# Antibody Fv mutants against a HicB family antitoxin

The target is a type II toxin-antitoxin system HicB family antitoxin from Pleurocapsales.

Target sequence: MDSLKYKIVIQWSNEDNCFLVSLPDFADEQQWVTHGETYQEALENAIEVMDILVEIYQEKGKALPVANTLYNSVA

Starting Fv, numbered sequentially along each chain: VH: QVQLVQSGAEVKKPGASVKVSCRASGYNFKGYYIHWVRQAPGQGLEWMGWSDLSSGTTNYTQKFQGRVTLTTDTSINTAYMELSRLRPDDTAVYYCARSLKLLGAEGRLDPWGQGTLVTVSS VL: QSVLTQPPSASGSPGQSVTISCTGTSNDVERYDYVSWYQHHPGKAPKLMIYEVSVRPSGVPDRFSGSKSGNTASLTVSGLQAEDEADYYCNSWNRRFTWVFGGGTKLTVL

Folding the sequences together gives this model.
């Protein structure tokens, strides 16, 4: 029903000469899950990878991560 | 079932171009790359490049930049590889193969097309 | 660009085990689990045998196994059968989002 609301982190890598993408709410996945040469490409790839991961988790019967939204944290 | 079906064998003269098609069926293109790999007679597998069928983005090895063009037609789920200024040493079987866009899986190529023999001779 | 080094040939008798190596670097094979192995019979498309170093896809016999140690990945074929005679290629991620195959190993079943 609702859109996916997972965090997407896009960070420049001098070593790879591109942007790398992390999906921090997917704790079982590697730190960097995809990439892009522009912010727009990296974001589009992030969304496509997120959709694939959801499909894989559903196929395996694995629980989806809970989205960690901006106001969840209490010290 | 996911299948990749390639166009038929081609015979070309040096200096011409060839365009090999790779039609996909049985899956959603989002989140996948199509790779192109060739094998010249007596040689090993050589990775050429990939294309993103959903965005049209491509990447090639330096060896093929300037001679290879990867395009897509999403209306018929088809990727194309065009190689220009053909030389006799471009004679090879050309394969397409699919991977996920997920970083650790981009080299996991499955399925493969059946291969397309391109012969370059006078 | 990274180079994956494989022996050009390997051999064994039926029923024996053979191990094929694929040597990369600390920045590819050692650091990441992105090594795959392909079996290639002449006239057919390559077939994925192992991915993520050691994972067998459905339909691949369990006599095929993969491992790595340091910057070397290995494909082991146990219980050799005549149909295992083929060329075997590893591949790995290259840092510029390209991929590289090893030079290939021709496996002969004696």
């Amino acid at each position: 029903m609702d859109s996916l609301k997972y965090k997407i982190v896009i960070q420049w890598s001098n070593e790879d000469n591109c942007f790398l993408v992390s999906l921090p709410d997917f704790a079982d996945e590697q730190q960097w899950v995809t990439h892009g040469e522009t912010y727009q490409e990296a974001l589009e790839n992030a969304i496509e990878v997120m959709d694939i991961l959801v499909e894989i988790y559903q196929e395996k019967g694995k629980a989806l991560p809970v989205a960690n939204t901006l106001y969840n944290s209490v010290a | 079932q996911v299948q990749l079906v390639q166009s038929g064998a081609e015979v070309k003269k040096p200096g011409a171009s060839v365009k090999v098609s790779c039609r996909a069926s049985g899956y959603n293109f989002k989140g996948y790359y199509i790779h192109w790999v060739r094998q010249a007679p007596g040689q090993g597998l050589e990775w050429m490049g990939w294309s993103d069928l959903s965005s049209g983005t491509t990447n090639y090895t330096q060896k093929f930049q300037g001679r290879v063009t990867l395009t897509t037609d999403t209306s018929i789920n088809t990727a194309y590889m065009e190689l220009s200024r053909l030389r006799p040493d471009d004679t090879a079987v050309y394969y397409c193969a699919r991977s996920l866009k997920l970083l650790g899986a981009e080299g996991r190529l499955d399925p493969w097309g059946q291969g397309t023999l391109v012969t370059v001779s006078s | 660009q990274s180079v994956l080094t494989q022996p050009p040939s390997a051999s064994g008798s039926p029923g024996q085990s053979v191990t094929i190596s694929c040597t990369g670097t600390s920045n590819d094979v050692e650091r990441y689990d992105y090594v795959s192995w392909y079996q290639h019979h002449p006239g057919k498309a390559p077939k994925l045998m192992i991915y993520e170093v050691s994972v067998r896809p459905s339909g691949v016999p369990d006599r095929f196994s993969g491992s790595k140690s340091g910057n070397t990945a290995s494909l082991t074929v146990s219980g050799l059968q005549a149909e295992d005679e083929a060329d075997y290629y590893c591949n790995s991620w290259n840092r510029r989002f390209t991929w590289v195959f090893g030079g290939g190993t021709k496996l002969t079943v004696l």

All structures and binding outcomes here are computed predictions, not measurements.

## 1. VH L103I and E106Q

In CDR-H3, VH Leu103 lies along target Trp32 to His35, pairing backbones with Val33, while VH Glu106 hydrogen-bonds to His35. How is this mutant predicted to fare against the starting design?

Result: It fares better and becomes the running best. VH Ile103 and Gln106 keep those contacts, and VL Arg31 gains a salt bridge to target Glu15. Isoleucine may suit the strand pairing, and shedding a negative charge may suit this acidic target, but neither change is tested alone.

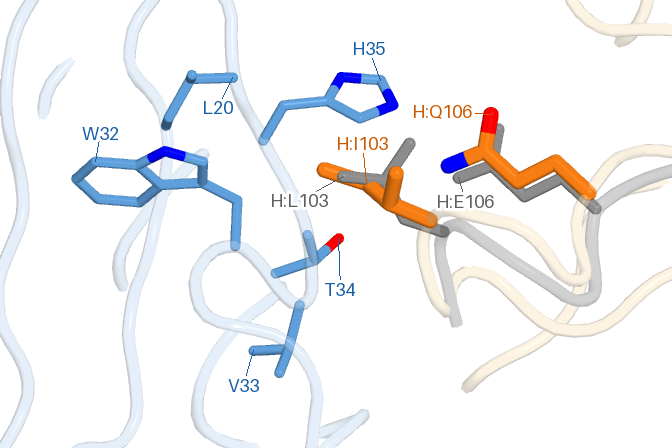
VH L103I and E106Q near target Trp32 to His35, with old side chains gray, new ones orange and target residues blue. Dashes in these pictures mark polar contacts in a single prediction; the description keeps to bonds found in a majority of the models.

## 2. VH K30L and VL F97K

VH Lys30 in CDR-H1 touches target Glu48. VL Phe97 in CDR-L3 rests against target Asp16, Cys18, Leu20 and His35. Does predicted binding rise?

Result: No, it falls sharply. VH Leu30 still touches Glu48. VL Lys97 keeps Cys18 and bonds to target Glu37 and the Asn17 backbone, but leaves Leu20 and His35. VH Trp50 also loses target His35. The new polar bonds may be poor compensation for aromatic packing, though either change could be responsible.

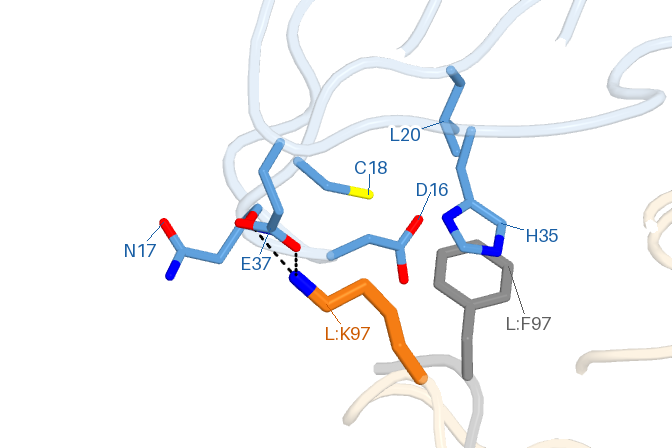
VL F97K near target Cys18, Leu20, His35 and Glu37.

## 3. VL F97Y

This change adds a hydroxyl to the VL Phe97 ring, which meets target Asp16, Cys18, Leu20 and His35. Does it improve predicted binding, or is it a liability?

Result: It's a liability. VL Tyr97 touches the same residues, so the contacts alone don't explain the loss. This partly nonpolar patch may accommodate a polar group poorly.

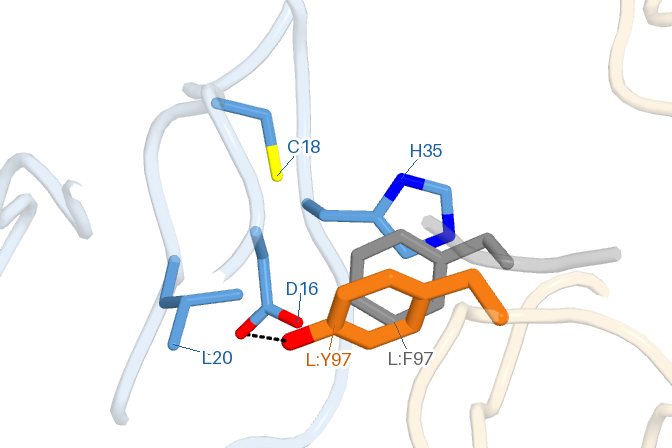
VL F97Y near target Asp16, Cys18, Leu20 and His35.

## 4. VH L100F

VH Leu100 in CDR-H3 leans on Ile52 of the target's helix. How is the mutant expected to compare with the running best?

Result: It fares worse. VH Phe100 still meets Ile52, but VH Gln106 loses its hydrogen bond to target His35. The larger ring may disturb the loop without finding another partner.

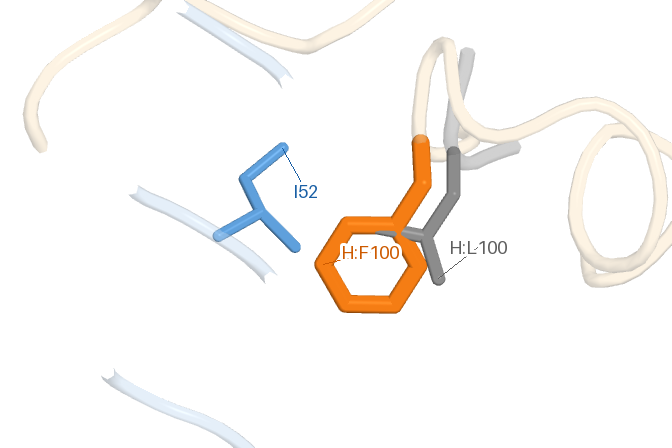
VH L100F beside target Ile52.

## 5. VH S55R

VH Ser55 in CDR-H2 only grazes target Glu41. Can you determine whether modelled binding rises?

Result: Yes, it rises, and the change is kept. VH Arg55 forms salt bridges with target Glu44 and Glu48 and a hydrogen bond with Asn45. In this design, its charge may offset the nearby VH Asp52, which sits unfavorably close to the same acidic helix.

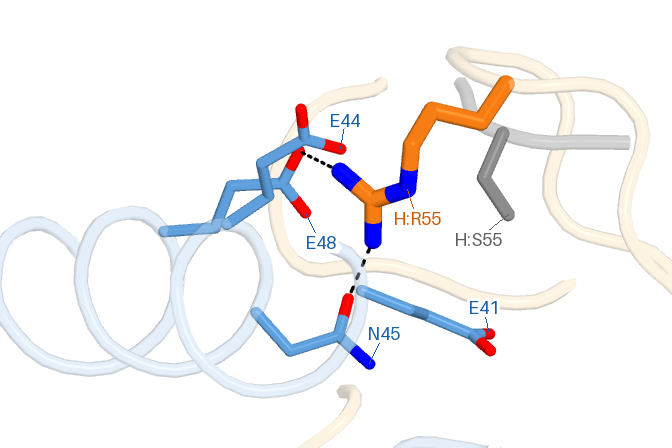
VH S55R near target Glu41, Glu44, Asn45 and Glu48.

## 6. VH L102V and I103F

VH Leu102 contacts target Val49 and Leu53, while VH Ile103 covers target Trp32 to His35. Is this pair a predicted improvement or a liability?

Result: It's a serious liability. VH Val102 no longer reaches Leu53. VH Phe103 keeps the backbone pairing but loses Thr34 and His35, and VH Gln106 loses His35 too. Valine may be too short, the ring too bulky, or both.

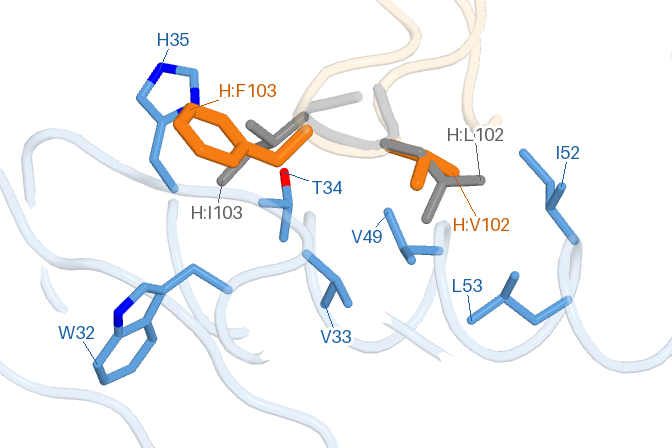
VH L102V and I103F near target Trp32 to His35, Val49 and Leu53.

## 7. VH T57S and VL R96V

VH Thr57 in CDR-H2 brushes target Glu41. VL Arg96 in CDR-L3 touches target Asp16 and makes a backbone hydrogen bond with it. How does the mutant fare in the prediction?

Result: It fares about equally, so neither change is kept. VH Ser57 gains a hydrogen bond to Glu41, while VL Val96 retains only a faint contact with Asp16. These effects may cancel, or both may be small.

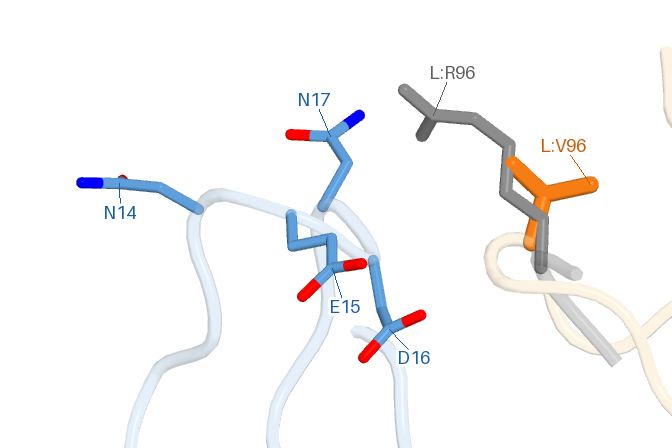
VL R96V beside target Asn14 to Asn17.

## 8. VH L102I and A105L

VH Leu102 sits against target Val49 and Leu53, whereas VH Ala105 has no consistent target contact. Does computed binding rise?

Result: Yes, it rises, and both changes carry forward. VH Ile102 keeps the same partners, VH Leu105 still has none, and VH Thr57 settles against target Glu41. The contacts offer no clear explanation, though either change might help shape CDR-H3.

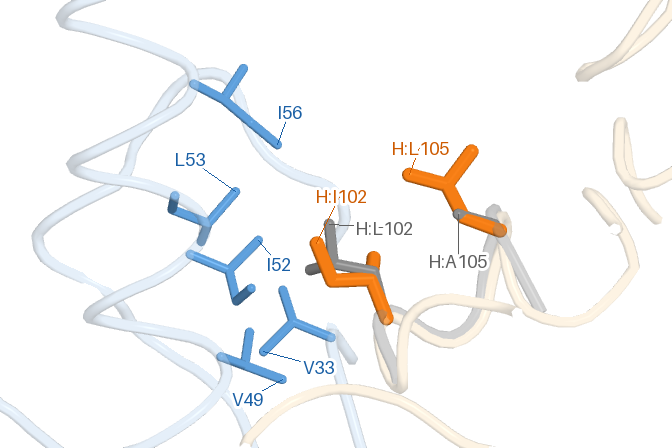
VH L102I and A105L with target Val33, Val49, Ile52 and Leu53.

## 9. VH R55S

VH Arg55 bonds to target Glu44, Asn45 and Glu48, and this change restores the original serine. Does it improve predicted binding, or is it a liability?

Result: Neither; it's neutral, and the running best keeps arginine. VH Ser55 has no lasting target contact, so the arginine's bonds seem dispensable in this background. The contacts don't explain why its earlier advantage has faded.

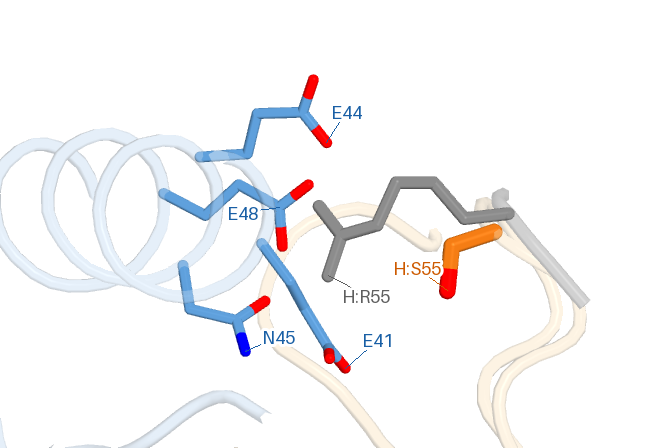
VH R55S near target Glu41, Glu44, Asn45 and Glu48.

## 10. VH T57S and VL Y34L

VH Thr57 touches and hydrogen-bonds to target Glu41, and VL Tyr34 in CDR-L1 does the same with target Gln30. How is this mutant predicted to compare with the running best?

Result: It fares about equally and is set aside. VH Ser57 only skims Glu41, and VL Leu34 leaves Gln30. Elsewhere, VL Asn27 hydrogen-bonds to target Glu15 and VL Arg31 forms a salt bridge with target Asp16, which may compensate.

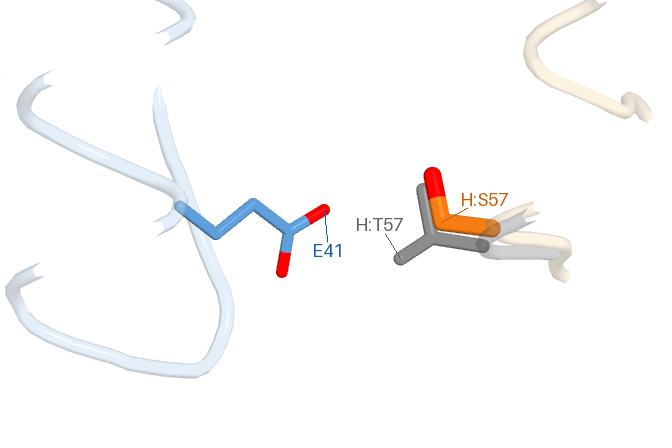
VH T57S beside target Glu41.

## 11. VH D52N and R55S

VH Asp52 in CDR-H2 holds its negative charge close to target Glu48, while VH Arg55 bonds to target Glu44, Asn45 and Glu48. Can you determine whether predicted binding rises?

Result: Yes, it rises, and both changes are kept. VH Asn52 hydrogen-bonds to target Glu41 and Asn45, and VH Ser55 to Glu41. VH Tyr33 and Ser54 gain hydrogen bonds to target His35 and Glu48, respectively. Since R55S alone is neutral on the same design, D52N probably drives the gain, replacing repulsion with hydrogen bonding.

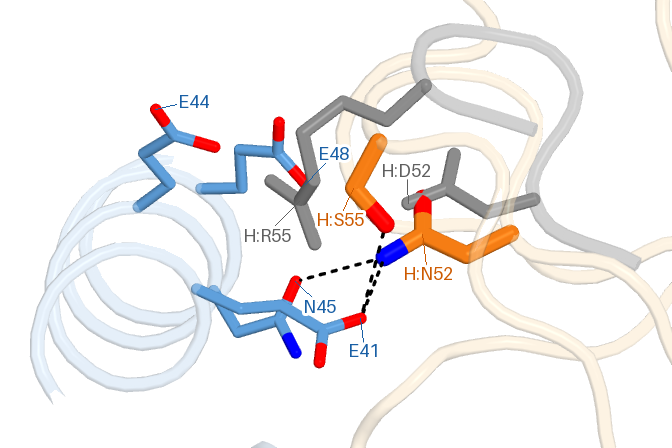
VH D52N and R55S near target Glu41, Glu44, Asn45 and Glu48.

## 12. VH T57S

VH Thr57 now lies against target Glu37 and Glu41, hydrogen-bonding to the latter. Is the change a predicted improvement or a liability?

Result: Neither; it's neutral, and threonine stays. VH Ser57 keeps the hydrogen bond but gives up the packing, suggesting that the methyl group adds little.

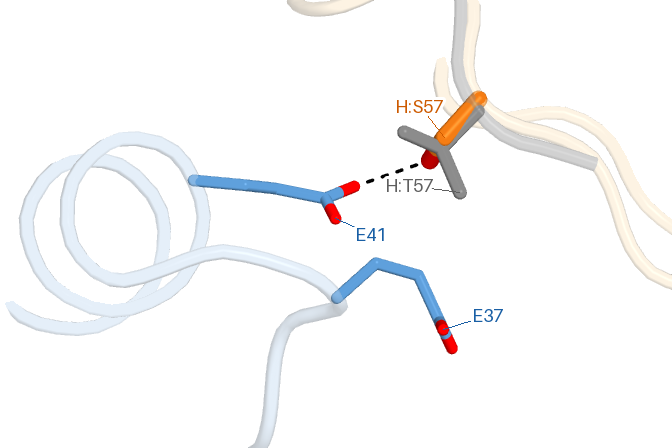
VH T57S near target Glu37 and Glu41.

## 13. VH K101H and Q106T

VH Lys101 in CDR-H3 makes a salt bridge to target Glu48, a hydrogen bond to Asn45 and a backbone hydrogen bond with Thr34. VH Gln106 hydrogen-bonds to target His35. How is the mutant expected to fare?

Result: It fares far worse. Its placement on the target is too uncertain to assign contacts. Histidine lacks lysine's reach and dependable charge, and threonine is shorter than glutamine, so either could undermine the loop's hold.

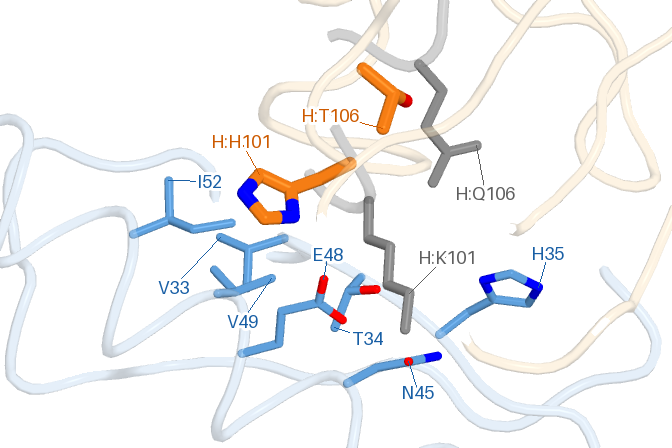
VH K101H and Q106T with target Thr34, His35, Asn45 and Glu48.

## 14. VH S55K

VH Ser55 touches and hydrogen-bonds to target Glu41. Does modelled binding rise?

Result: No, it falls. VH Lys55 trades Glu41 for a salt bridge with target Glu44, and VH Asn52 loses its bond to target Asn45. With VH Asp52 gone, a positive charge here may offer too little to justify disturbing these hydrogen bonds.

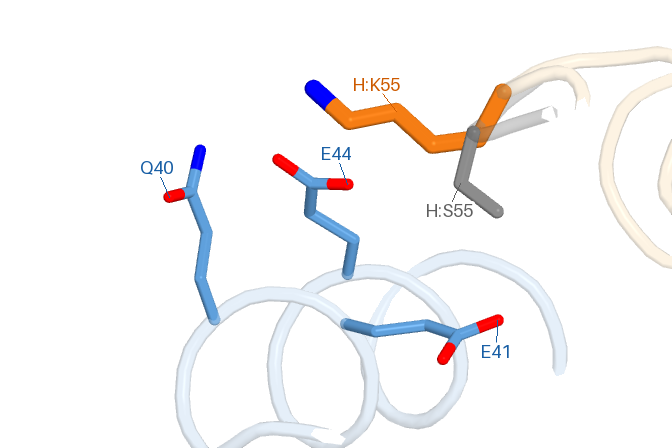
VH S55K near target Gln40, Glu41 and Glu44.

## 15. VH S54T and VL Y34F

VH Ser54 in CDR-H2 hydrogen-bonds to target Glu48, and VL Tyr34 to target Gln30. Does the pair improve predicted binding, or is it a liability?

Result: Neither; it's neutral and is not adopted. VH Thr54 keeps its bond and adds packing against Glu48, while VL Phe34, lacking the hydroxyl, scarcely meets Gln30. As in mutant 10, the Gln30 bond appears expendable.

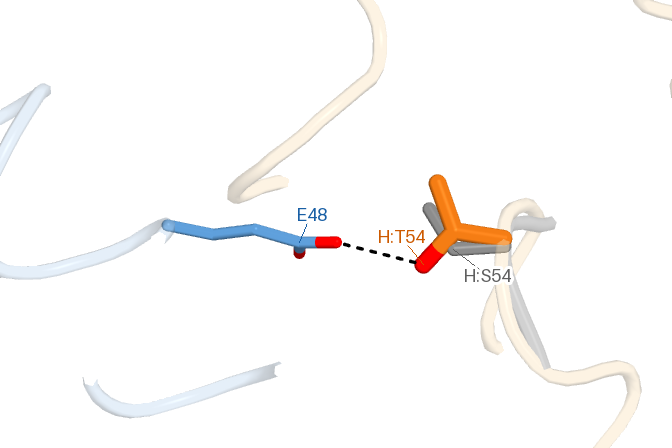
VH S54T beside target Glu48.

## 16. VH K30T and VL R96G

VH Lys30 touches target Glu48, and VL Arg96 rests against target Asp16 and Asn17. How does this mutant's predicted binding compare with the running best?

Result: It fares far worse. VH Thr30 still touches Glu48, while VL Gly96 loses the packing but makes a backbone hydrogen bond with Asp16. Removing positive charges near acidic residues may hurt, and glycine may loosen CDR-L3, but the two changes cannot be separated.

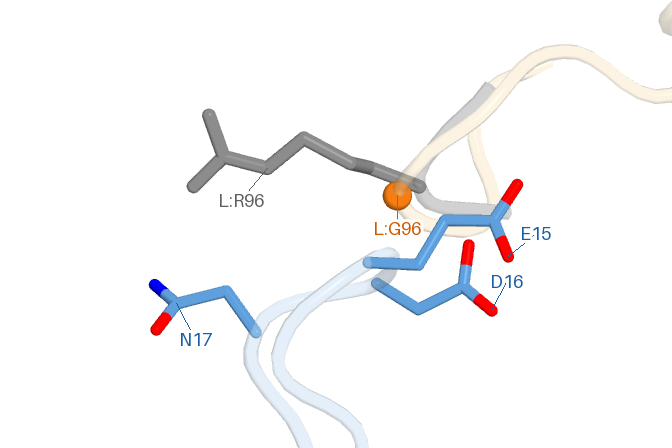
VL R96G near target Glu15, Asp16 and Asn17.

## What this target wants from a binder

Mutant 11 is the best overall, with a confidently modelled interface and far better predicted binding than the start. It carries VH D52N, L102I, L103I, A105L and E106Q, with VH position 55 back to serine.

Final sequences: VH: QVQLVQSGAEVKKPGASVKVSCRASGYNFKGYYIHWVRQAPGQGLEWMGWSNLSSGTTNYTQKFQGRVTLTTDTSINTAYMELSRLRPDDTAVYYCARSLKIIGLQGRLDPWGQGTLVTVSS VL: QSVLTQPPSASGSPGQSVTISCTGTSNDVERYDYVSWYQHHPGKAPKLMIYEVSVRPSGVPDRFSGSKSGNTASLTVSGLQAEDEADYYCNSWNRRFTWVFGGGTKLTVL

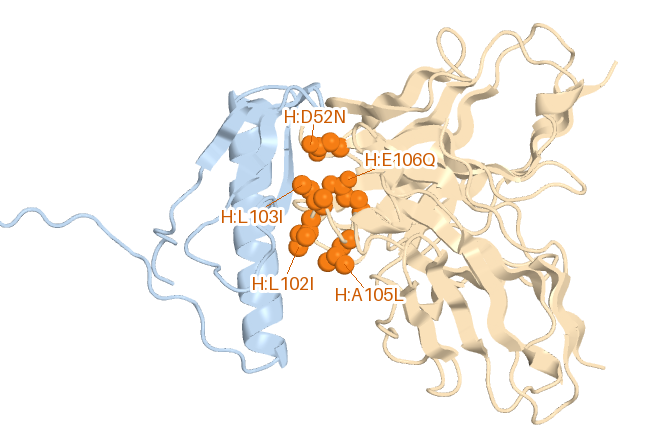
The final complex, with the target pale blue, the Fv pale orange and side chains that differ from the start as orange spheres.

The predictions favor medium-sized aliphatic side chains in CDR-H3: VH Leu100 on target Ile52, VH Ile102 on target Val49 and Leu53, and VH Ile103 along target Trp32 to His35. They favor keeping VH Lys101 for target Asn45 and Glu48, VH Gln106 for target His35, and the plain aromatic ring of VL Phe97 over target Cys18, Leu20 and His35.

Facing the target's acidic helix, they favor neutral hydrogen-bonding residues: asparagine at VH 52, serine beside it at VH 55, and serine or threonine at VH 54 and 57. VL 34 appears tolerant.

They disfavor a negative charge at VH 52, lysine at VH 55 alongside VH Asn52, phenylalanine at VH 100 and tyrosine at VL 97. Paired changes also warn, less conclusively, against shortening VH 101, 102 or 106, enlarging VH 103, replacing VH Lys30, and placing glycine at VL 96 or lysine at VL 97. An extra salt bridge does not reliably improve predicted binding.